Substitutions in a minibinder against an ASCH domain-containing protein

The starting design is a 70-residue minibinder that meets its target, an ASCH domain-containing protein, with two helices, two strands and their loops.

Target sequence: MKDRIKFNDAMLAAVMDGRKTQTRRPIEPQPKVTEEELRKLGAWQEGYTLSEQVCSAWRHGFVDVDCPYGEIGDIINVADKDGNIKGKIEITDVWLQQVNDISESDAKAEGFDGKLNSCTSDFAAVWIGVYGIDSWMNNDWVWVIEFKKAS

Starting design: MTEREERLQKILETLKEINEEMQKAIKAAGGDNPEFDRKYIELEFQPDERIRIPRRMVEATIRAIQLYLQ

In silico complex, binder last:
Amino acid sequence: MKDRIKFNDAMLAAVMDGRKTQTRRPIEPQPKVTEEELRKLGAWQEGYTLSEQVCSAWRHGFVDVDCPYGEIGDIINVADKDGNIKGKIEITDVWLQQVNDISESDAKAEGFDGKLNSCTSDFAAVWIGVYGIDSWMNNDWVWVIEFKKAS
Amino acid sequence: MTEREERLQKILETLKEINEEMQKAIKAAGGDNPEFDRKYIELEFQPDERIRIPRRMVEATIRAIQLYLQ
């Protein structure tokens, strides 16, 4: 388990100002689950996305993975890029999804303000800069960590 | 230009065409269509590998590829 979470300068400022209340981090190793496989197993539920079904399976204990940053209720350190602790956050929710399934409102919660026409466009551009174009194009699985600033 | 960059350029052109058709359909219907937001497109990015992009993320993906290729 990690004892701190690092942010670049802009994202750290957004966290400390309360503008950023979510962060996404790639799942390691990447899950290899598909709709086709779930249909073959008789596990596919119509009307739900792949992200929703996999997250439900994880929440119900059918997938044995843990978020490396913690669980709901954990208080963890926030650090700058050099590892210097700058504050604390309380985890209020944890889930998983494919990165392209981020909503406009969740992209706002990531701390973006729509400079590239939408918050999701801002998020995509930063994601590619940090994790590469392949991560976005492959629609990688991520942990979503929702949090609030702790005093 | 690498082979991957050539594939991304072709995908970019395809996404622009799809985006134009989607925008025409939305305008003709008089506004947003929630059914559009839950649908995906499929593309071949790497050999023997198909990728799925939510239709609502087509514009974000276009912009992201453009920035990567500049």
């Amino acid at each position: 388990m990690k004892d701190r979470i690092k942010f670049n300068d802009a994202m750290l400022a957004a966290v400390m100002d309360g503008r950023k209340t979510q962060t996404r981090r790639p799942i390691e190793p990447q899950p290899k689950v598909t709709e086709e496989e779930l249909r073959k197993l008789g596990a596919w539920q119509e009307g739900y996305t792949l992200s929703e079904q996999v997250c439900s399976a994880w929440r119900h204990g059918f997938v044995d993975v843990d978020c490396p940053y913690g669980e709901i209720g954990d208080i963890i350190n926030v650090a700058d890029k050099d590892g210097n602790i700058k504050g604390k956050i309380e985890i209020t929710d944890v889930w998983l999804q494919q990165v392209n399934d981020i909503s406009e409102s969740d992209a706002k919660a990531e701390g973006f303000d729509g400079k590239l026409n939408s918050c999701t466009s801002d998020f995509a551009a930063v994601w590619i800069g940090v994790y590469g174009i392949d991560s976005w194009m492959n629609n990688d699985w991520v942990w979503v960590i929702e949090f609030k600033k702790a005093s | 230009m690498t082979e991957r960059e050539e594939r991304l350029q072709k995908i970019l052109e395809t996404l622009k065409e799809i985006n134009e058709e989607m925008q025409k359909a939305i305008k003709a219907a008089g506004g947003d269509n929630p059914e559009f937001d839950r649908k995906y497109i499929e593309l071949e990015f790497q050999p023997d590998e198909r990728i799925r992009i939510p239709r609502r993320m087509v514009e974000a993906t276009i912009r992201a590829i453009q920035l990567y290729l500049q």

Binder residues I11, F45, I51, T61 and I65 gather around target M137, while binder L8 and Y68 rest against target I133. The binder stretch from P54 to M57 lies along target N100 to I102, and binder R4, R38 and R52 form salt bridges with target D134, E52 and E35, respectively. All structures and outcomes here are computed predictions, not measurements. Each round alters the incumbent, the best design so far.

Round 1. With T to V at position 61, predicted affinity falls sharply. Binder T61 hydrogen-bonds to target W136 and touches M137, whereas the variant cannot be placed reliably. Valine is similar in size but has no hydroxyl, which suggests that the hydrogen bond matters.

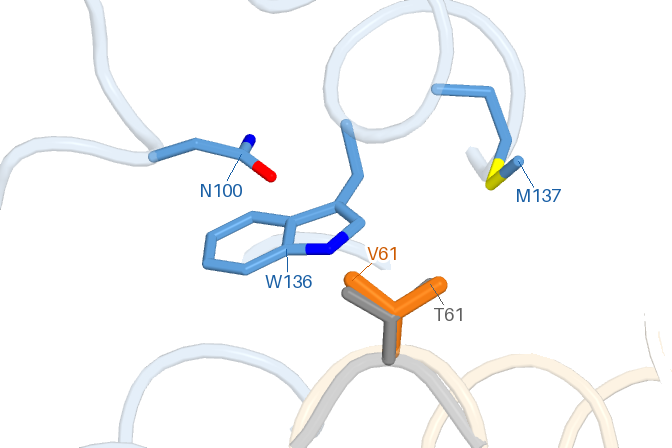
T to V at position 61, overlaid on the earlier pose, with the old side chain gray, the new one orange and target N100, W136 and M137 blue. These views use one predicted model apiece and draw its polar contacts as dashes; the text goes by what most predictions agree on, which may be fewer bonds.

Round 2. The variant with M to Q at position 22 is predicted to bind better and becomes the incumbent. Neither side chain makes a lasting target contact from this site in helix 1. Binder L67 gains packing against target A125, but the contacts offer no direct explanation.

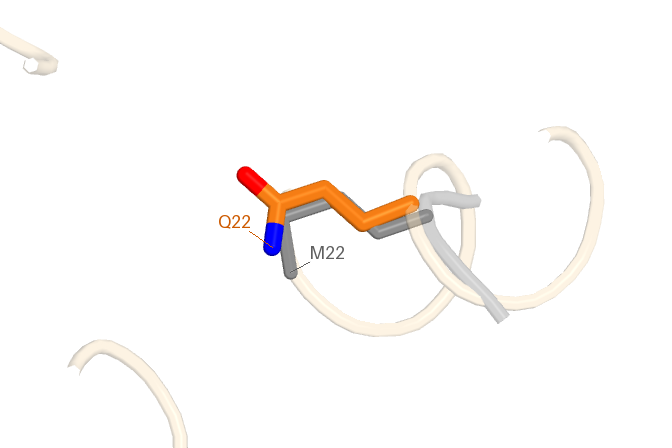
M to Q at position 22, with no target residue near enough to draw.

Round 3. Swapped into the incumbent, R to L at position 63 leaves modelled binding about the same and is not retained. In helix 2, arginine only grazes target L116 and N117, and leucine merely adds a glancing contact with S121. Nearby packing rearranges, with gains and losses that may cancel.

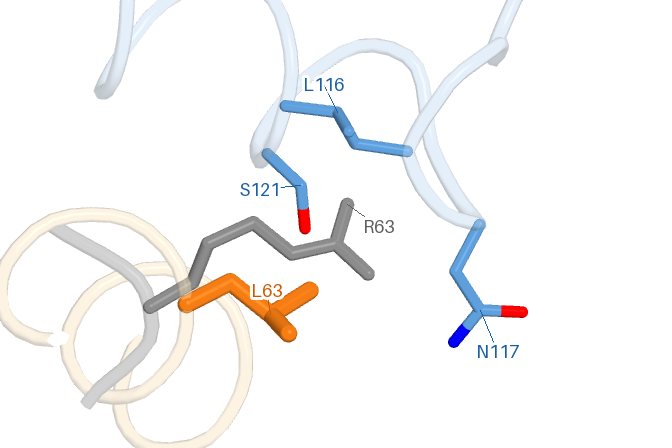
R to L at position 63, with target L116, N117 and S121.

Round 4. After A to D at position 64, computed binding is far worse than the incumbent's. The alanine in helix 2 sits against target I128, and the variant has no dependable pose. A larger, charged group probably cannot shed its water to occupy this nonpolar spot.

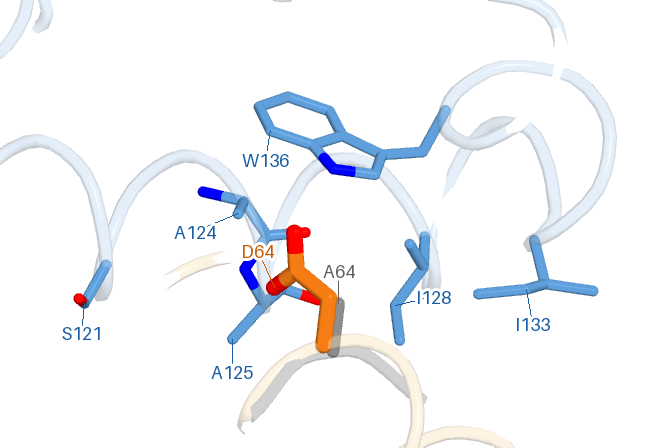
A to D at position 64, overlaid on the earlier pose, with target A124, I128 and W136.

Round 5. F to Y at position 45 yields a binder expected to grip more firmly, and it is carried forward. The ring on strand 1 still lies against target D134 and M137, and its new hydroxyl hydrogen-bonds to D134. The gain plausibly comes from adding a polar bond without sacrificing packing.

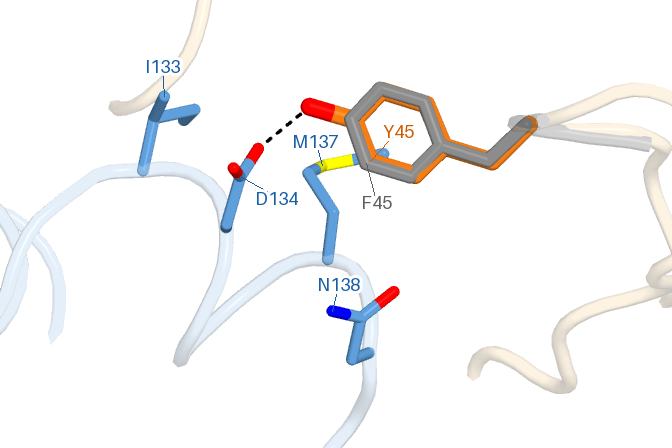
F to Y at position 45, with target D134 and M137.

Round 6. In silico, I to W at position 65 should lower affinity greatly. Isoleucine in helix 2 contacts target M137, but tryptophan finds no steady partner and the pose shifts. Binder L8 and I11 also lose M137, and L8 loses target I133, suggesting that the indole is too bulky for this cluster.

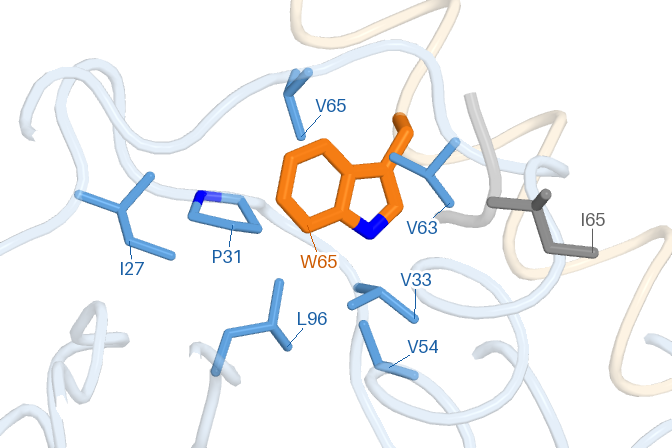
I to W at position 65, the old binder overlaid on the new pose, with target I27, V33, V54 and L96.

Round 7. With M to F at position 57, predicted affinity drops steeply. Methionine reaches from the binder loop to target T120 and W136, while the variant settles into no convincing arrangement. A rigid ring may not fit where a flexible chain does.

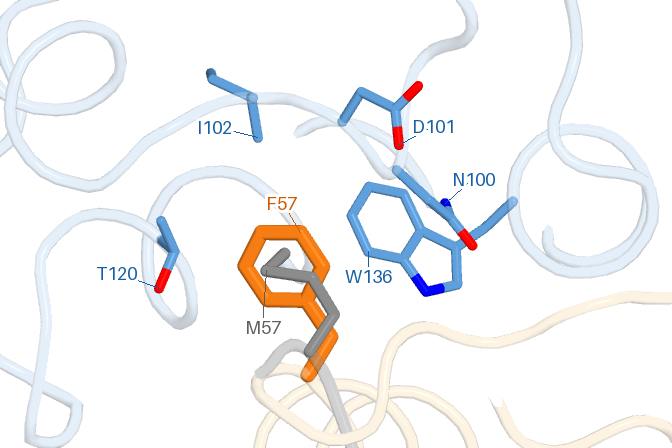
M to F at position 57, with target N100, I102, T120 and W136.

Round 8. The variant with M to Q at position 57 binds better in the model and is kept. Glutamine stays against target T120 and hydrogen-bonds to it and to the backbone of N100 and I102. Binder R56 loses its bonds to the backbone of target D101 and I102, but the new amide, both donor and acceptor, appears to more than compensate.

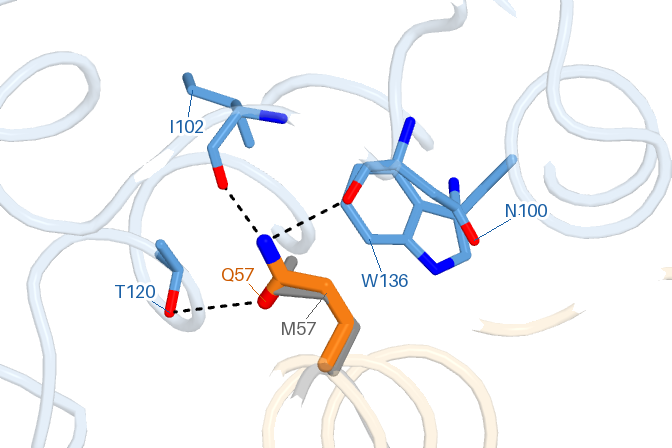
M to Q at position 57, with target N100, I102, T120 and W136.

Round 9. Introduced together, Y to M at position 45 and L to F at position 67 severely impair predicted binding. Methionine retains target M137 but gives up the packing and hydrogen bond with D134. Position 67 trades packing on target A125 for a faint touch of I128, and binder L8, I11 and Q57 also lose contacts. This round alone cannot apportion the damage.

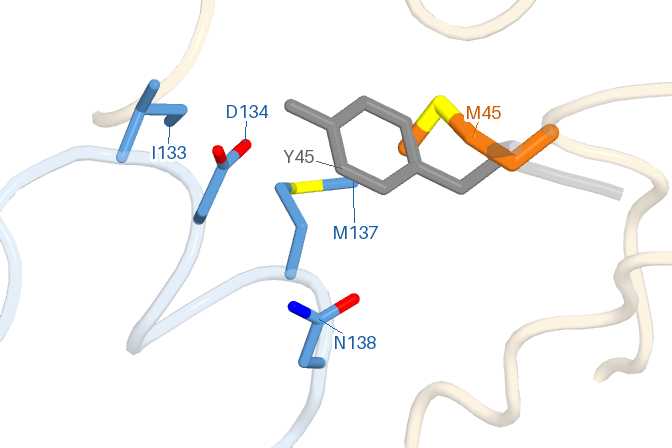
Y to M at position 45, with target D134 and M137.

Round 10. After I to Y at position 51, modelled binding is much worse than the incumbent's. Isoleucine on strand 2 leans on target M137. The variant adopts a different pose, with tyrosine against target F112, L116, D122 and V126 and hydrogen-bonded to D122. The larger ring probably does not fit the original site.

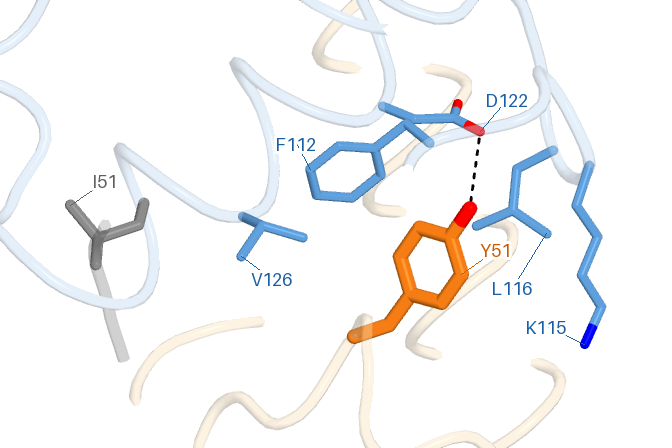
I to Y at position 51, the old binder overlaid on the new pose, with target F112, L116, D122 and V126.

Round 11. Y to I at position 40 gives a binder predicted to hold less firmly. Tyrosine on strand 1 touches target T49 and hydrogen-bonds to D101. Isoleucine keeps neither contact, presumably for lack of reach and a hydroxyl, and a new salt bridge between binder R56 and target D101 does not appear to make up the loss.

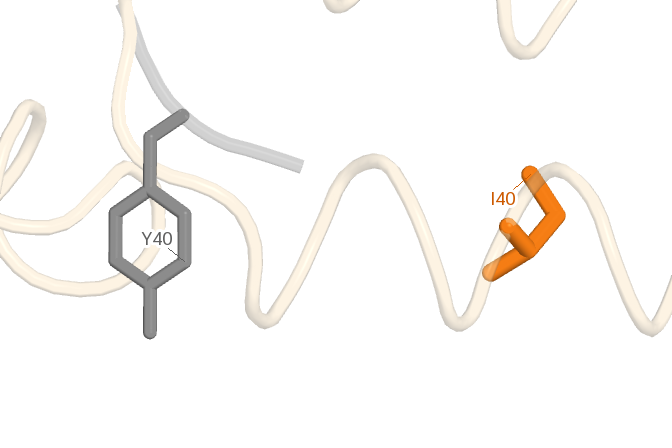
Y to I at position 40, the old binder overlaid on the new pose, with no target residue near enough to draw.

Round 12. By computation, P to G at position 54 should reduce affinity substantially. Proline on strand 2 rests on target N100, and the variant's placement is uncertain. Glycine removes the ring and frees the backbone, which may loosen the adjoining loop that carries binder Q57.

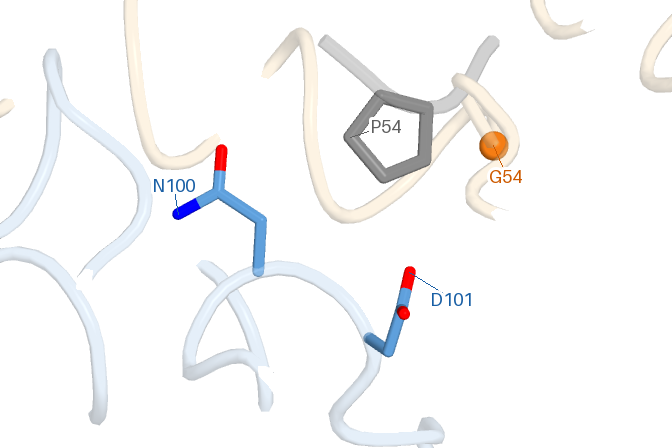
P to G at position 54, overlaid on the earlier pose, with target N100 and D101.

Round 13. With R to K at position 4 and R to V at position 63, predicted affinity increases, and both are carried forward. Lysine in helix 1 preserves the salt bridge to target D134. Valine sits against target S121, which arginine only brushed, and binder Q57 gains packing on target N100. Closer packing may help, but neither substitution is tested alone.

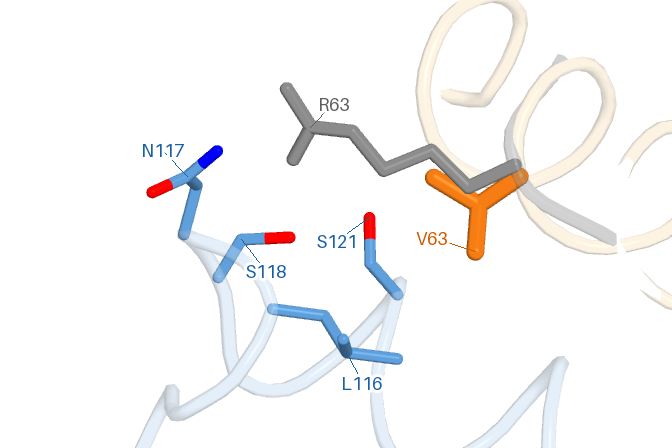
R to V at position 63, with target L116, N117 and S121.

Round 14. The variant with A to H at position 60 is expected to bind worse and is dropped. Histidine in helix 2 keeps alanine's contact with target T120, adds packing on S121, and hydrogen-bonds to S118 and S121. However, binder Q57 loses its packing on target T120, so crowding may outweigh the new bonds.

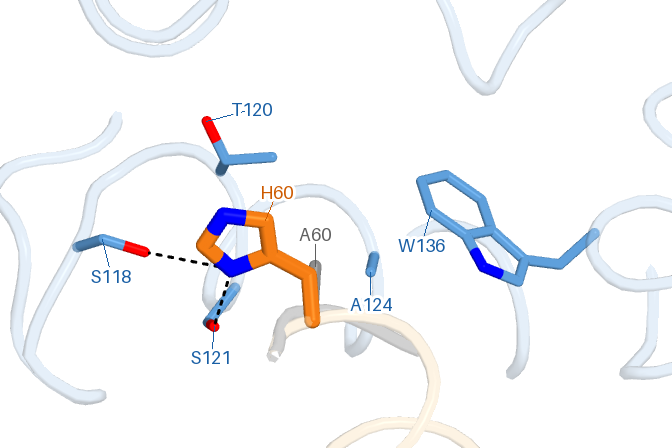
A to H at position 60, with target S118, T120 and S121.

Round 15. Placed in the incumbent, R to K at position 38 has little effect on computed binding and is not adopted. Both loop residues touch target T49 and pair with E52, so either positive side chain seems adequate. Lysine's extra hydrogen bond to the backbone of target G47 brings no evident benefit.

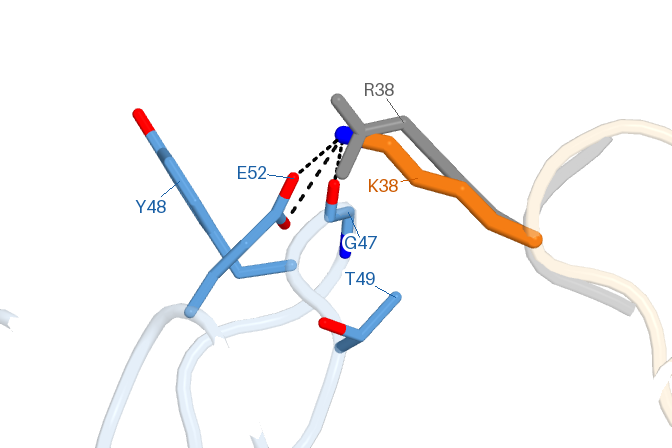
R to K at position 38, with target G47, T49 and E52.

Round 16. After E to K at position 49 and Q to N at position 57, predicted binding is on par with the incumbent, which stays. Lysine on strand 2 settles against target N138, which glutamate hardly reached. Asparagine loses packing on target N100 but keeps T120 and the backbone bonds to N100 and I102, consistent with the amide being the useful feature.

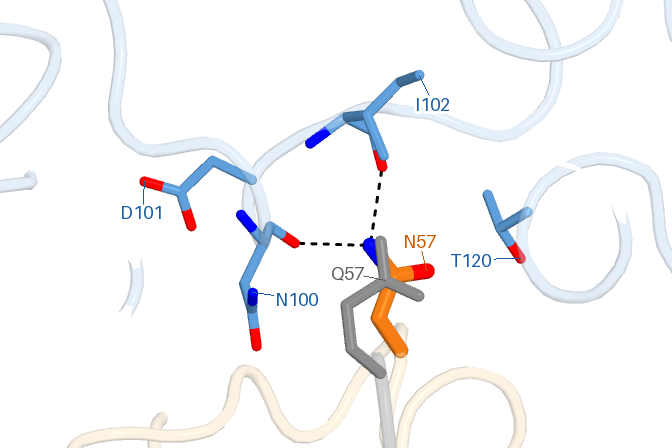
Q to N at position 57, with target N100, I102 and T120.

Round 17. R to K at position 52 yields a binder modelled to grip about as firmly, leaving the incumbent in place. Lysine on strand 2 conserves both the positive charge and the salt bridge to target E35.

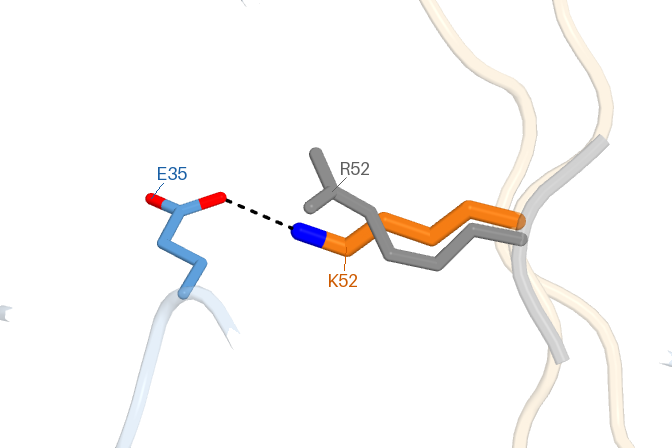
R to K at position 52, with target E35.

Round 18. In silico, R to A at position 52 should leave affinity essentially unchanged, and arginine stays. Alanine loses the salt bridge to target E35 and only skims N100 and N139. The bridge therefore seems to contribute little, perhaps because water competes for the charges.

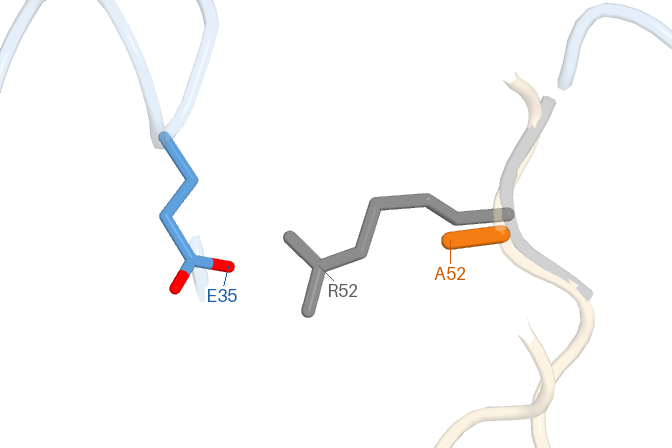
R to A at position 52, with target E35.

Round 19. With L to F at position 67 alone, predicted affinity is maintained, and the incumbent stands. Phenylalanine in helix 2 keeps target A125 and adds L116, while binder Y40 loses its hydrogen bond to target D101. This tolerance points to position 45 as the likelier source of the loss in round 9, although the incumbent has since changed.

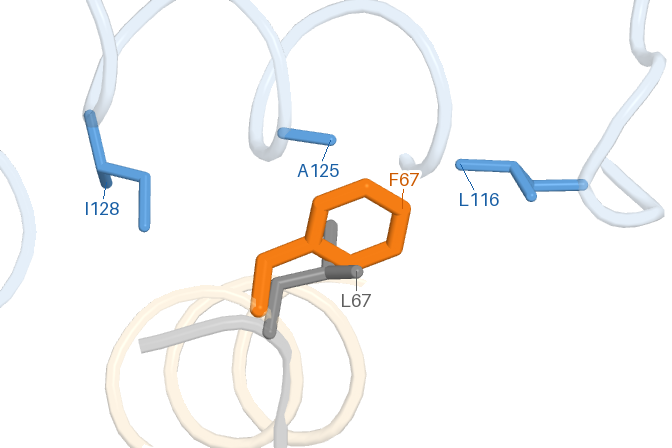
L to F at position 67, with target L116, A125 and I128.

The best design is the incumbent from round 13, predicted to bind far better than the start through a confidently modelled interface. It carries R to K at position 4, M to Q at 22, F to Y at 45, M to Q at 57 and R to V at 63.

Final design: MTEKEERLQKILETLKEINEEQQKAIKAAGGDNPEFDRKYIELEYQPDERIRIPRRQVEATIVAIQLYLQ

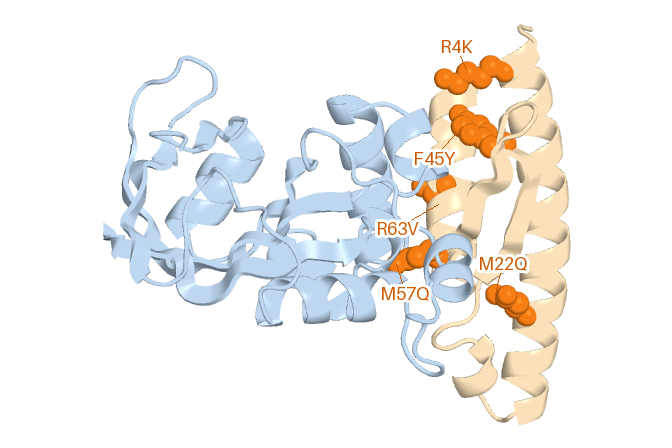
The final complex, with the target pale blue, the binder pale orange and side chains that differ from the start as orange spheres.

The predictions favor a close-fitting nonpolar cluster around target M137, built from binder L8, I11, I51 and I65, with well-placed polar groups beside it. These are tyrosine at position 45 for target D134 and threonine at 61 for target W136. Along target N100 to I102, they favor an amide at binder position 57, proline at 54 and tyrosine at 40. Alanine suits binder positions 60 and 64, lysine at 4 and valine at 63 help as a pair, and glutamine at 22 helps without steady target contact. Binder positions 38, 52 and 67 tolerate the single substitutions tried. The changes to avoid are bulky rings at 51, 57, 60 and 65, aspartate at 64, glycine at 54, and side chains lacking the hydroxyl at 40, 45 and 61.